# A helical minibinder against the nucleoside triphosphatase NudI

The target was NudI, a nucleoside triphosphatase from Pseudomonadota.

Target sequence: MRQRTIVCPVIQNQGEYLLCKMADDRGVFPGQWALSGGGMEAGETMEEALRREIREELGDALEITDVKPWAFRDDVRVKTYADGTIEQIYMIYLIFDCVSANRDVTFNEEFQAIAWVKPEALAGMDLNVATRETFRQKGLL

Starting design: MSELEKLKKEFEELLEELEEKFPEIAKELAEQMYKIFEKTPDPEQKREVLKLFIEMLKWMLKNQ

Here is the predicted structure of the unmutated complex.
Amino acid sequence: MRQRTIVCPVIQNQGEYLLCKMADDRGVFPGQWALSGGGMEAGETMEEALRREIREELGDALEITDVKPWAFRDDVRVKTYADGTIEQIYMIYLIFDCVSANRDVTFNEEFQAIAWVKPEALAGMDLNVATRETFRQKGLL
Amino acid sequence: MSELEKLKKEFEELLEELEEKFPEIAKELAEQMYKIFEKTPDPEQKREVLKLFIEMLKWMLKNQ
């Protein structure tokens, strides 16, 4: 079973969490909300990967002033290929608490919108599975 | 000593250091880390998981 490691920044500014609406051509249910993040590359430290993913997905203007490792989560994802082949992937999520000094997001083609969301509003959002599990793990759902 | 055994030893030493400095954080992380390690499917993936744990523990000890 192949393993994939995901760095996942949980970014807060003034007590609100940054969530990103997936582009319509992404995911099983277009328009779901997600945390930013992506795969670690060979040779990167986790901080290098985290800062690279933030820059790539959220732009250079978002100023991250504090980053702390918070927790781990694992999962098995099932990927189905066009030829009907099934692959199980062992996922490891590295979860970081992040604080930004501003809200200047320039999101990339993976997303169609962003929102800064109060903790009490999270339950009403259509979160993807991984993002829902991260907020559940934090006790916010 | 095998690479897996060396990594496990380093991981456990760092976890002990974290427990001494920040026992409440260390307790929660230890349960997660051992659970993930036990669930990891094969020896190569177990080595990679330990490397991730070691890196995170070093970061926490440096910045806590």

The 64-residue binder laid its second and third helices against the target's strands and a neighboring helix. Binder Met33, Ile36, Phe53 and Met56 gathered around target Phe72, while binder Leu52 met target Thr5, Met40 and Ile92. At one end, binder Trp59 lay among target Met46, Glu47, Val67, Pro69 and Phe96. At the other, the loop between the two helices covered target Tyr90, and binder Lys39 formed a salt bridge with target Asp74.

All structures and binding effects described here were computed, not measured. Every substitution was in the binder, and each mutant was built on and compared with the incumbent, the best design up to that point.

## The center of the interface

Thr40Ile/Met56Phe was predicted to bind more strongly than the starting design and became the incumbent. In helix 3, Phe56 kept methionine's contacts with target Met46, Pro69 and Phe72 and reached on to Trp70, Ala71, Leu94 and Phe96. Ile40, like threonine, rested against target Tyr90. A broad ring plausibly filled the nonpolar center better, though the two substitutions were not separated.

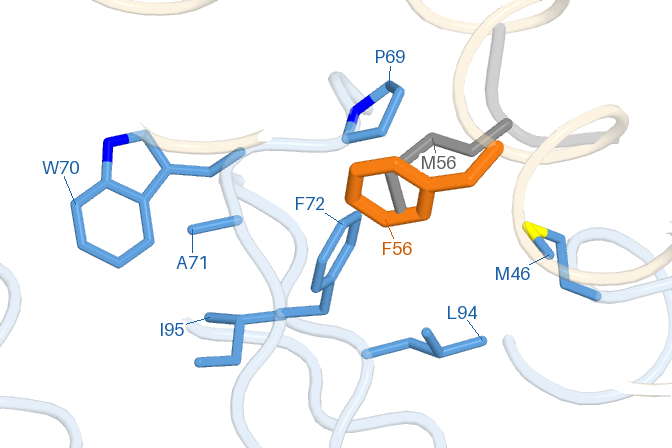
Met56Phe near target Met46, Pro69 and Phe72, with the old side chain gray, the new one orange and target residues blue. Dashes in these pictures mark polar contacts in a single prediction; the discussion ignores those that don't recur across predictions.

Relative to the incumbent, Ile36Leu/Leu52Glu probably bound far worse. Leu36 kept isoleucine's partners in helix 2 and added target Ile92. Glu52 hydrogen-bonded to target Thr5 but lost Met40, Ile92 and Leu94. One hydrogen bond was likely poor compensation for putting a charge among nonpolar side chains.

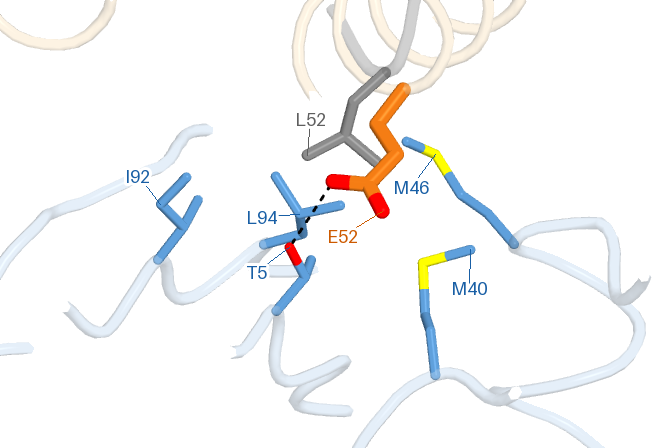
Leu52Glu with target Thr5, Met40, Met46 and Ile92.

## The two ends of helix 3

Under Glu16Lys/Trp59Met/Asn63Val, predicted affinity held about steady, and the incumbent stayed. Met59 retained target Glu47, Pro69 and Phe96 while giving up Met46 and Val67. Val63 settled against target Lys68 and Pro69, which asparagine had only grazed, possibly offsetting that loss. Position 16, in helix 1, remained off the interface.

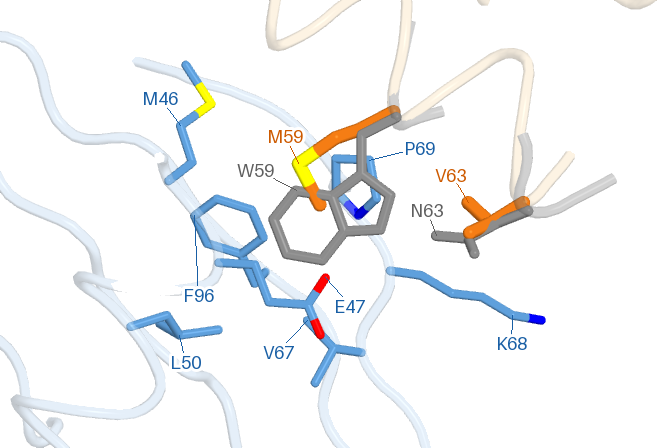
Trp59Met and Asn63Val around target Glu47, Lys68, Pro69 and Phe96.

The modeled complex suggested that Ile36Val/Ile40Lys/Leu52Ala loosened binding greatly. Val36 kept the same partners, and Lys40 added a hydrogen bond to target Gln3. Ala52, however, lost nearly all of leucine's contacts, and nearby binder Glu55 lost its hydrogen bond to the backbone of target Met46. The vacated space was a plausible cause.

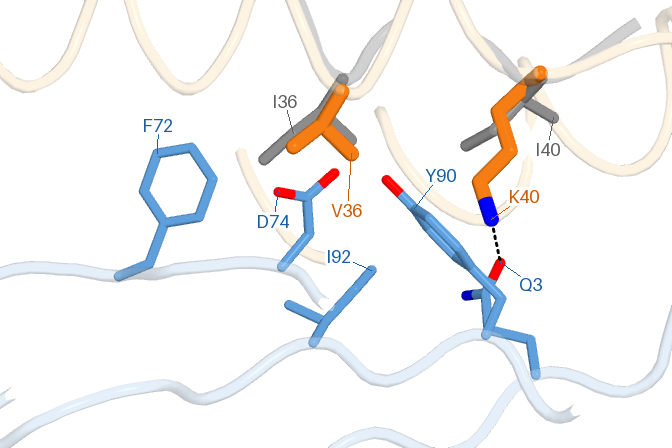
Ile36Val and Ile40Lys beside target Gln3, Phe72, Asp74 and Tyr90.

Val49Gln/Trp59His/Lys62Ile made the predicted interaction much weaker. Of tryptophan's partners, His59 kept only target Pro69, suggesting that a small polar ring covered this largely nonpolar patch poorly. Gln49 stayed against target Ile92 and hydrogen-bonded to Gln3, while position 62 made no lasting contact before or after.

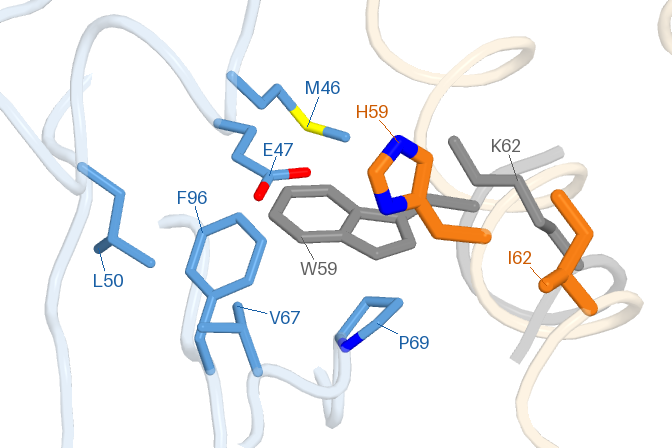
Trp59His and Lys62Ile near target Met46, Glu47, Pro69 and Phe96.

For Ile40Ser/Trp59Phe/Lys62Arg, the prediction showed no real difference, and it was not adopted. Phe59 reproduced all of tryptophan's contacts, so a nonpolar ring seemed sufficient. Ser40 let go of target Tyr90 while Arg62 gained a salt bridge to target Glu47, changes that may have canceled.

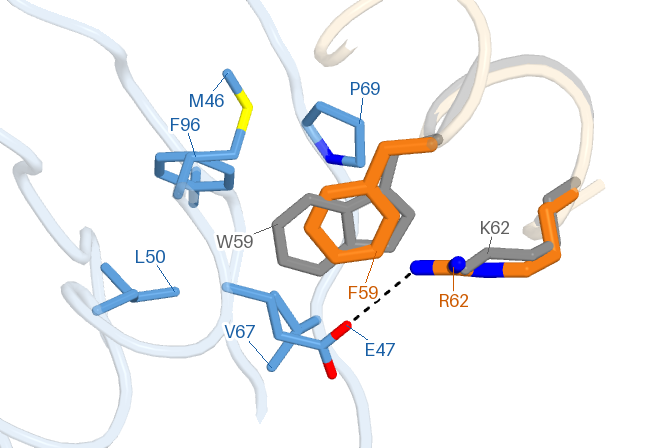
Trp59Phe and Lys62Arg with target Glu47, Val67, Pro69 and Phe96.

## The surface around target Phe72

Leu29Met/Ile40Val/Phe56Met came out weaker than the incumbent in the prediction. Restoring methionine at 56 surrendered target Trp70, Ala71 and Leu94. Met29 also lost leucine's contact with target Ala71, while Val40 stayed on Tyr90. The result supported the value of the ring at 56 without isolating it.

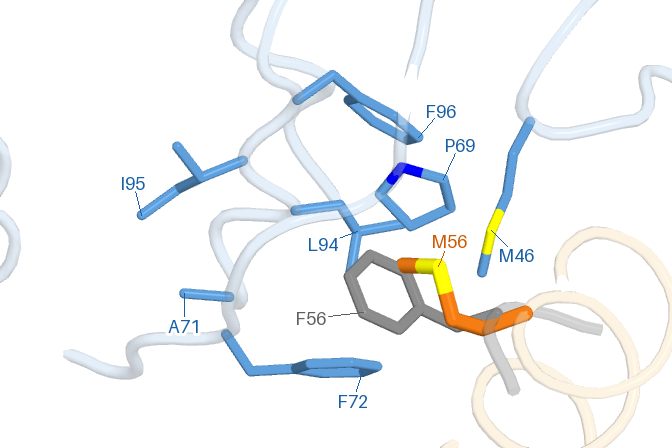
Phe56Met among target Met46, Pro69, Ala71, Phe72 and Leu94.

Phe53Leu/Phe56Lys probably bound far worse. The mutant could not be placed reliably on the target, so its contacts were unknown. Both original rings had touched target Phe72, and removing them while introducing a charge into the nonpolar center would be expected to cost heavily.

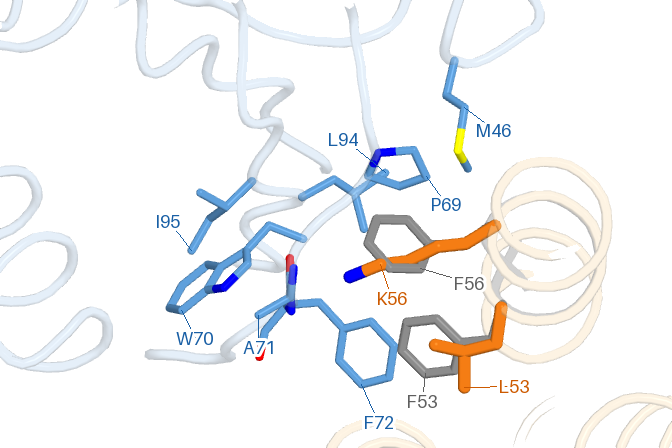
Phe56Lys and Phe53Leu laid onto the incumbent's pose, near target Met46, Pro69 and Phe72.

## The rim near target Lys68

With Ile25Met/Asn63Thr, predicted affinity went up, and this mutant became the incumbent. Position 25, in helix 2, had no persistent target contact in either form. Thr63 only brushed target Val67, Lys68 and Pro69, as asparagine had. The contacts did not explain the gain.

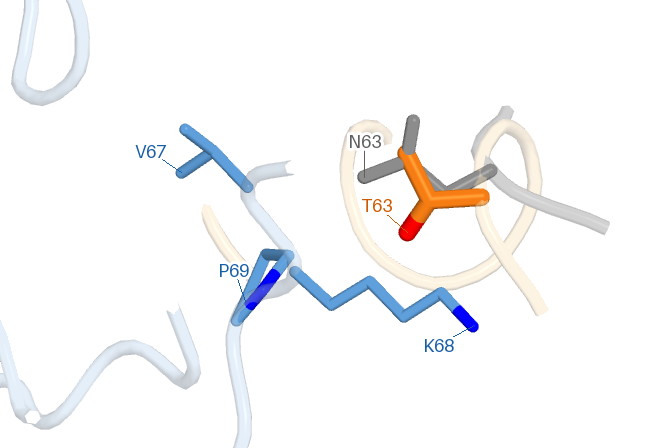
Asn63Thr beside target Val67, Lys68 and Pro69.

## The side facing target Asp74 and Met40

Modeling indicated that Ile36Asn/Leu52Thr loosened binding. Asn36 hydrogen-bonded to target Asp74 but lost isoleucine's contacts with Phe72 and Tyr90, and the salt bridge from binder Lys39 disappeared. Thr52 touched target Met46 instead of Thr5 and Met40. Both substitutions traded nonpolar surface for polar groups, the likely source of the loss.

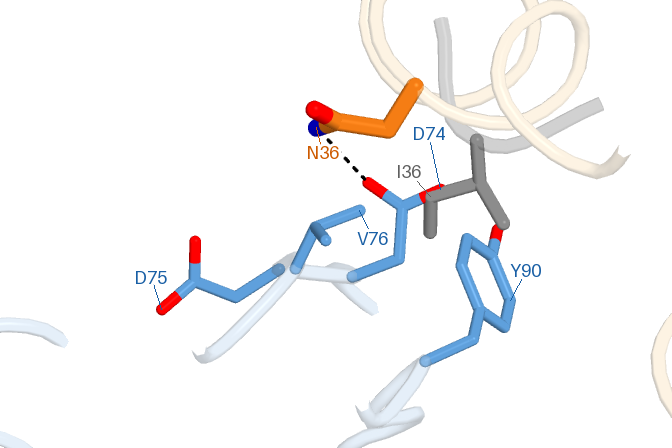
Ile36Asn near target Asp74 and Tyr90, with the old binder laid onto the new pose.

Lys39Asn/Leu52Gly/Met60Ser also made the computed interaction weaker. Gly52 lost target Thr5 and Met40, and Ser60 only skimmed target Pro69, where methionine had rested. Asn39 replaced the salt bridge to target Asp74 with a hydrogen bond and touched Tyr90. Binder Lys35 took over the salt bridge, perhaps softening the loss.

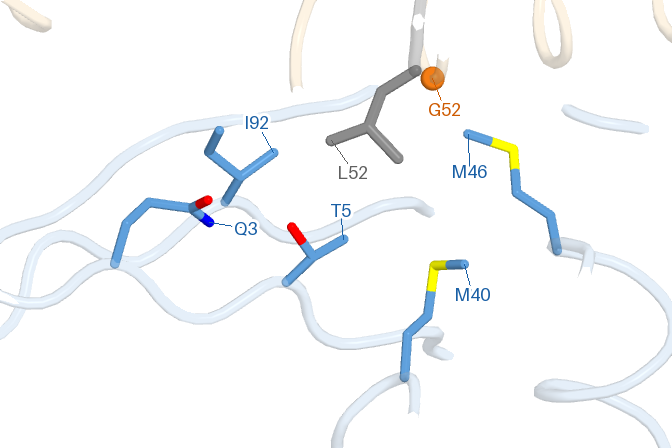
Leu52Gly with target Thr5, Met40, Met46 and Ile92.

## The edges near target Trp70 and Gln3

Glu28Lys/Gln45Gly/Met60Val brought a predicted gain and became the incumbent. In helix 2, Lys28 hydrogen-bonded to the backbone of target Trp70, where glutamate had made no lasting contact. Gly45, early in helix 3, gave up a hydrogen bond to the backbone of target Met1, and Val60 kept target Pro69. Binder Ile36 and Lys39 also reached target Ile92 and Tyr90, respectively. The new hydrogen bond and closer seating may both have helped.

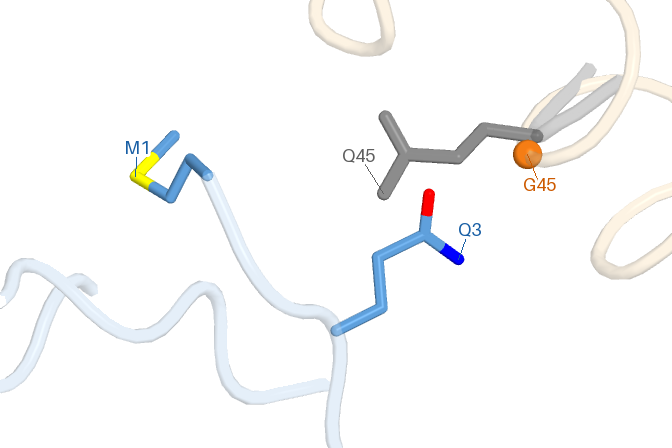
Gln45Gly next to target Met1 and Gln3.

Tyr34Lys/Pro41Lys/Gln64Asn was predicted to be about equivalent and was not kept. Positions 34 and 41 did not engage the target before or after, and the terminal Asn64 lost only a faint contact with target Lys68.

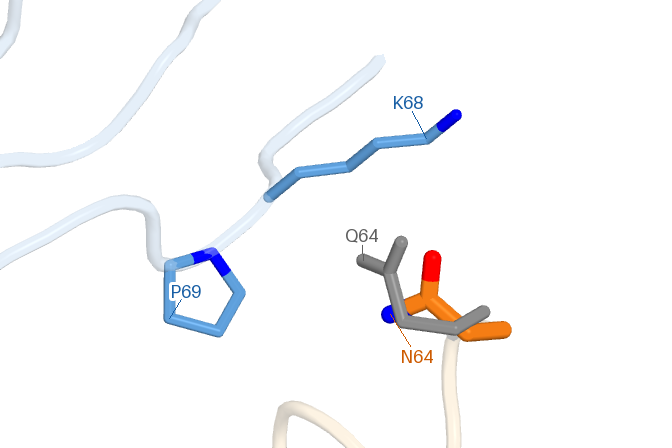
Gln64Asn near target Lys68 and Pro69.

Relative to the incumbent, Gly45Pro/Leu52Phe probably bound far worse. Phe52 lost target Thr5 and Met40 and merely grazed Met46, suggesting that the ring did not fit leucine's space. Pro45 lost glycine's light touch on target Gln3, and its rigid backbone may have contributed. Binder Gln32 also lost a hydrogen bond to the backbone of target Phe72.

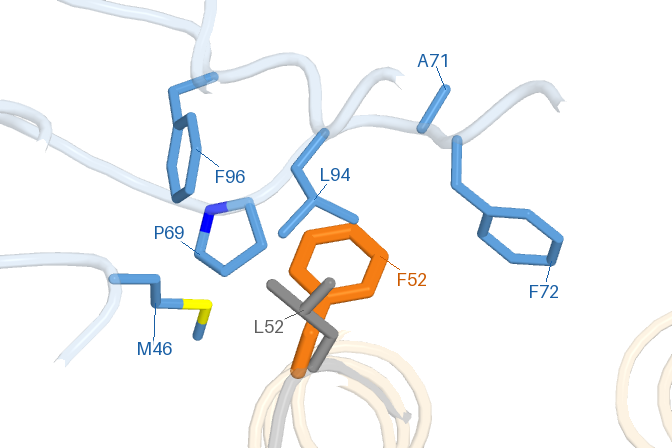
Leu52Phe with target Met46, Pro69 and Phe72, the old binder laid onto the new pose.

## Helix 1 and the face of helix 2

Under Phe11Tyr/Lys21Glu, computed affinity was essentially unchanged, and the incumbent stayed. Both positions lay in helix 1, without sustained target contact in either design.

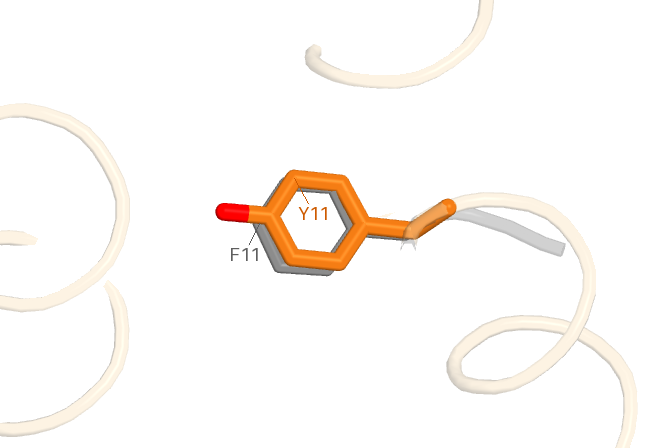
Phe11Tyr, with no target residue close enough to be drawn.

The model suggested that Met33Val/Gly45Asp loosened binding sharply. Val33 still touched target Phe72, and Asp45 lost only the marginal contact with target Gln3, so the contacts did not account for so large a drop. Valine's low helix propensity or the new charge might have been responsible.

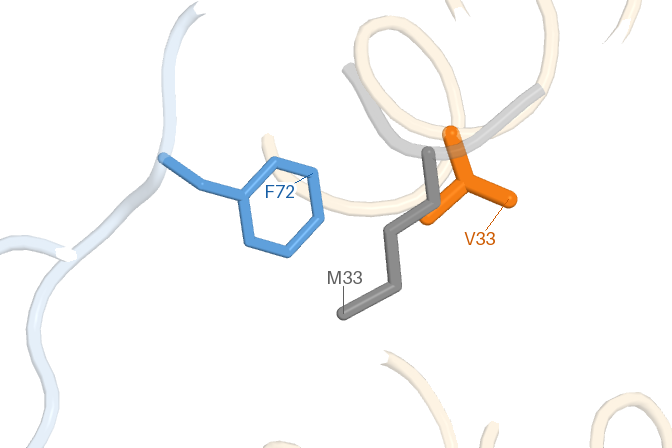
Met33Val beside target Phe72.

Lys28Trp/Gln32Ile made the predicted interaction weaker. Trp28 lay against target Trp70 and Ala71, and Ile32 stayed on target Phe72, but the hydrogen bonds to the backbone of Trp70 and Phe72 were both gone. Exposed backbone along this strand apparently favored polar partners over added nonpolar bulk.

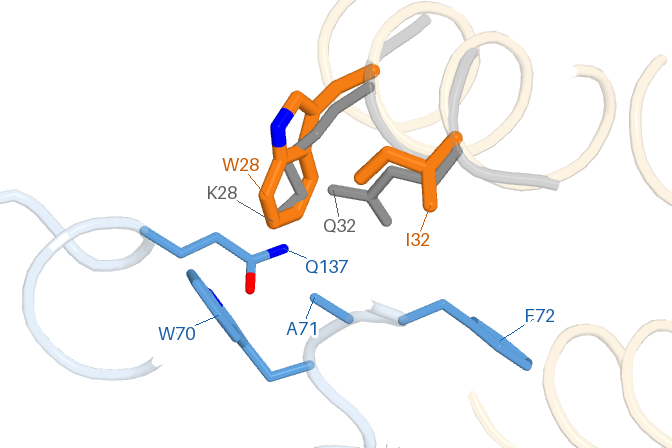
Gln32Ile and Lys28Trp along target Trp70, Ala71 and Phe72.

## The final complex

The best design carried Ile25Met/Glu28Lys/Thr40Ile/Gln45Gly/Met56Phe/Met60Val/Asn63Thr. It was predicted to bind far better than the start, with a confidently modeled interface.

Final design: MSELEKLKKEFEELLEELEEKFPEMAKKLAEQMYKIFEKIPDPEGKREVLKLFIEFLKWVLKTQ

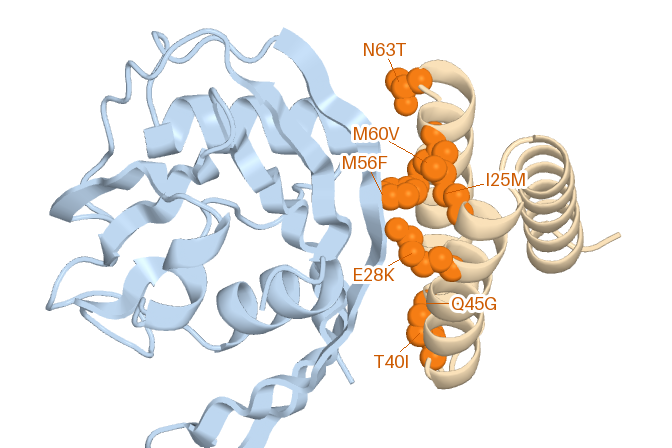
The final complex, with the target pale blue, the binder pale orange and side chains that differ from the start as orange spheres.

## What the target wants from a binder

The predictions favored a nonpolar center over target Met46, Pro69 and Phe72, supplied by binder Phe56 and flanked by Met33, Ile36 and Phe53. They favored leucine at 52, against target Thr5 and Met40: every mutant with a smaller, larger or polar residue there fared worse, though each carried other substitutions too. Position 59 suited a large nonpolar side chain, with phenylalanine and methionine tolerated alongside changes that may have compensated.

Around that center, the preferred designs offered polar partners: binder Lys28 and Gln32 for the backbone of target Trp70 and Phe72, Glu55 for the backbone of target Met46, and Lys39 for target Asp74. Binder Ile40 covered target Tyr90 and Val60 covered target Pro69, while the positions tested in helix 1 appeared permissive.

The predictions argued against charge at binder positions 52 and 56 and against small polar residues at 36 and 59. With less certainty, they disfavored proline or aspartate at 45, valine at 33, and nonpolar replacements for the hydrogen-bonding pair at 28 and 32.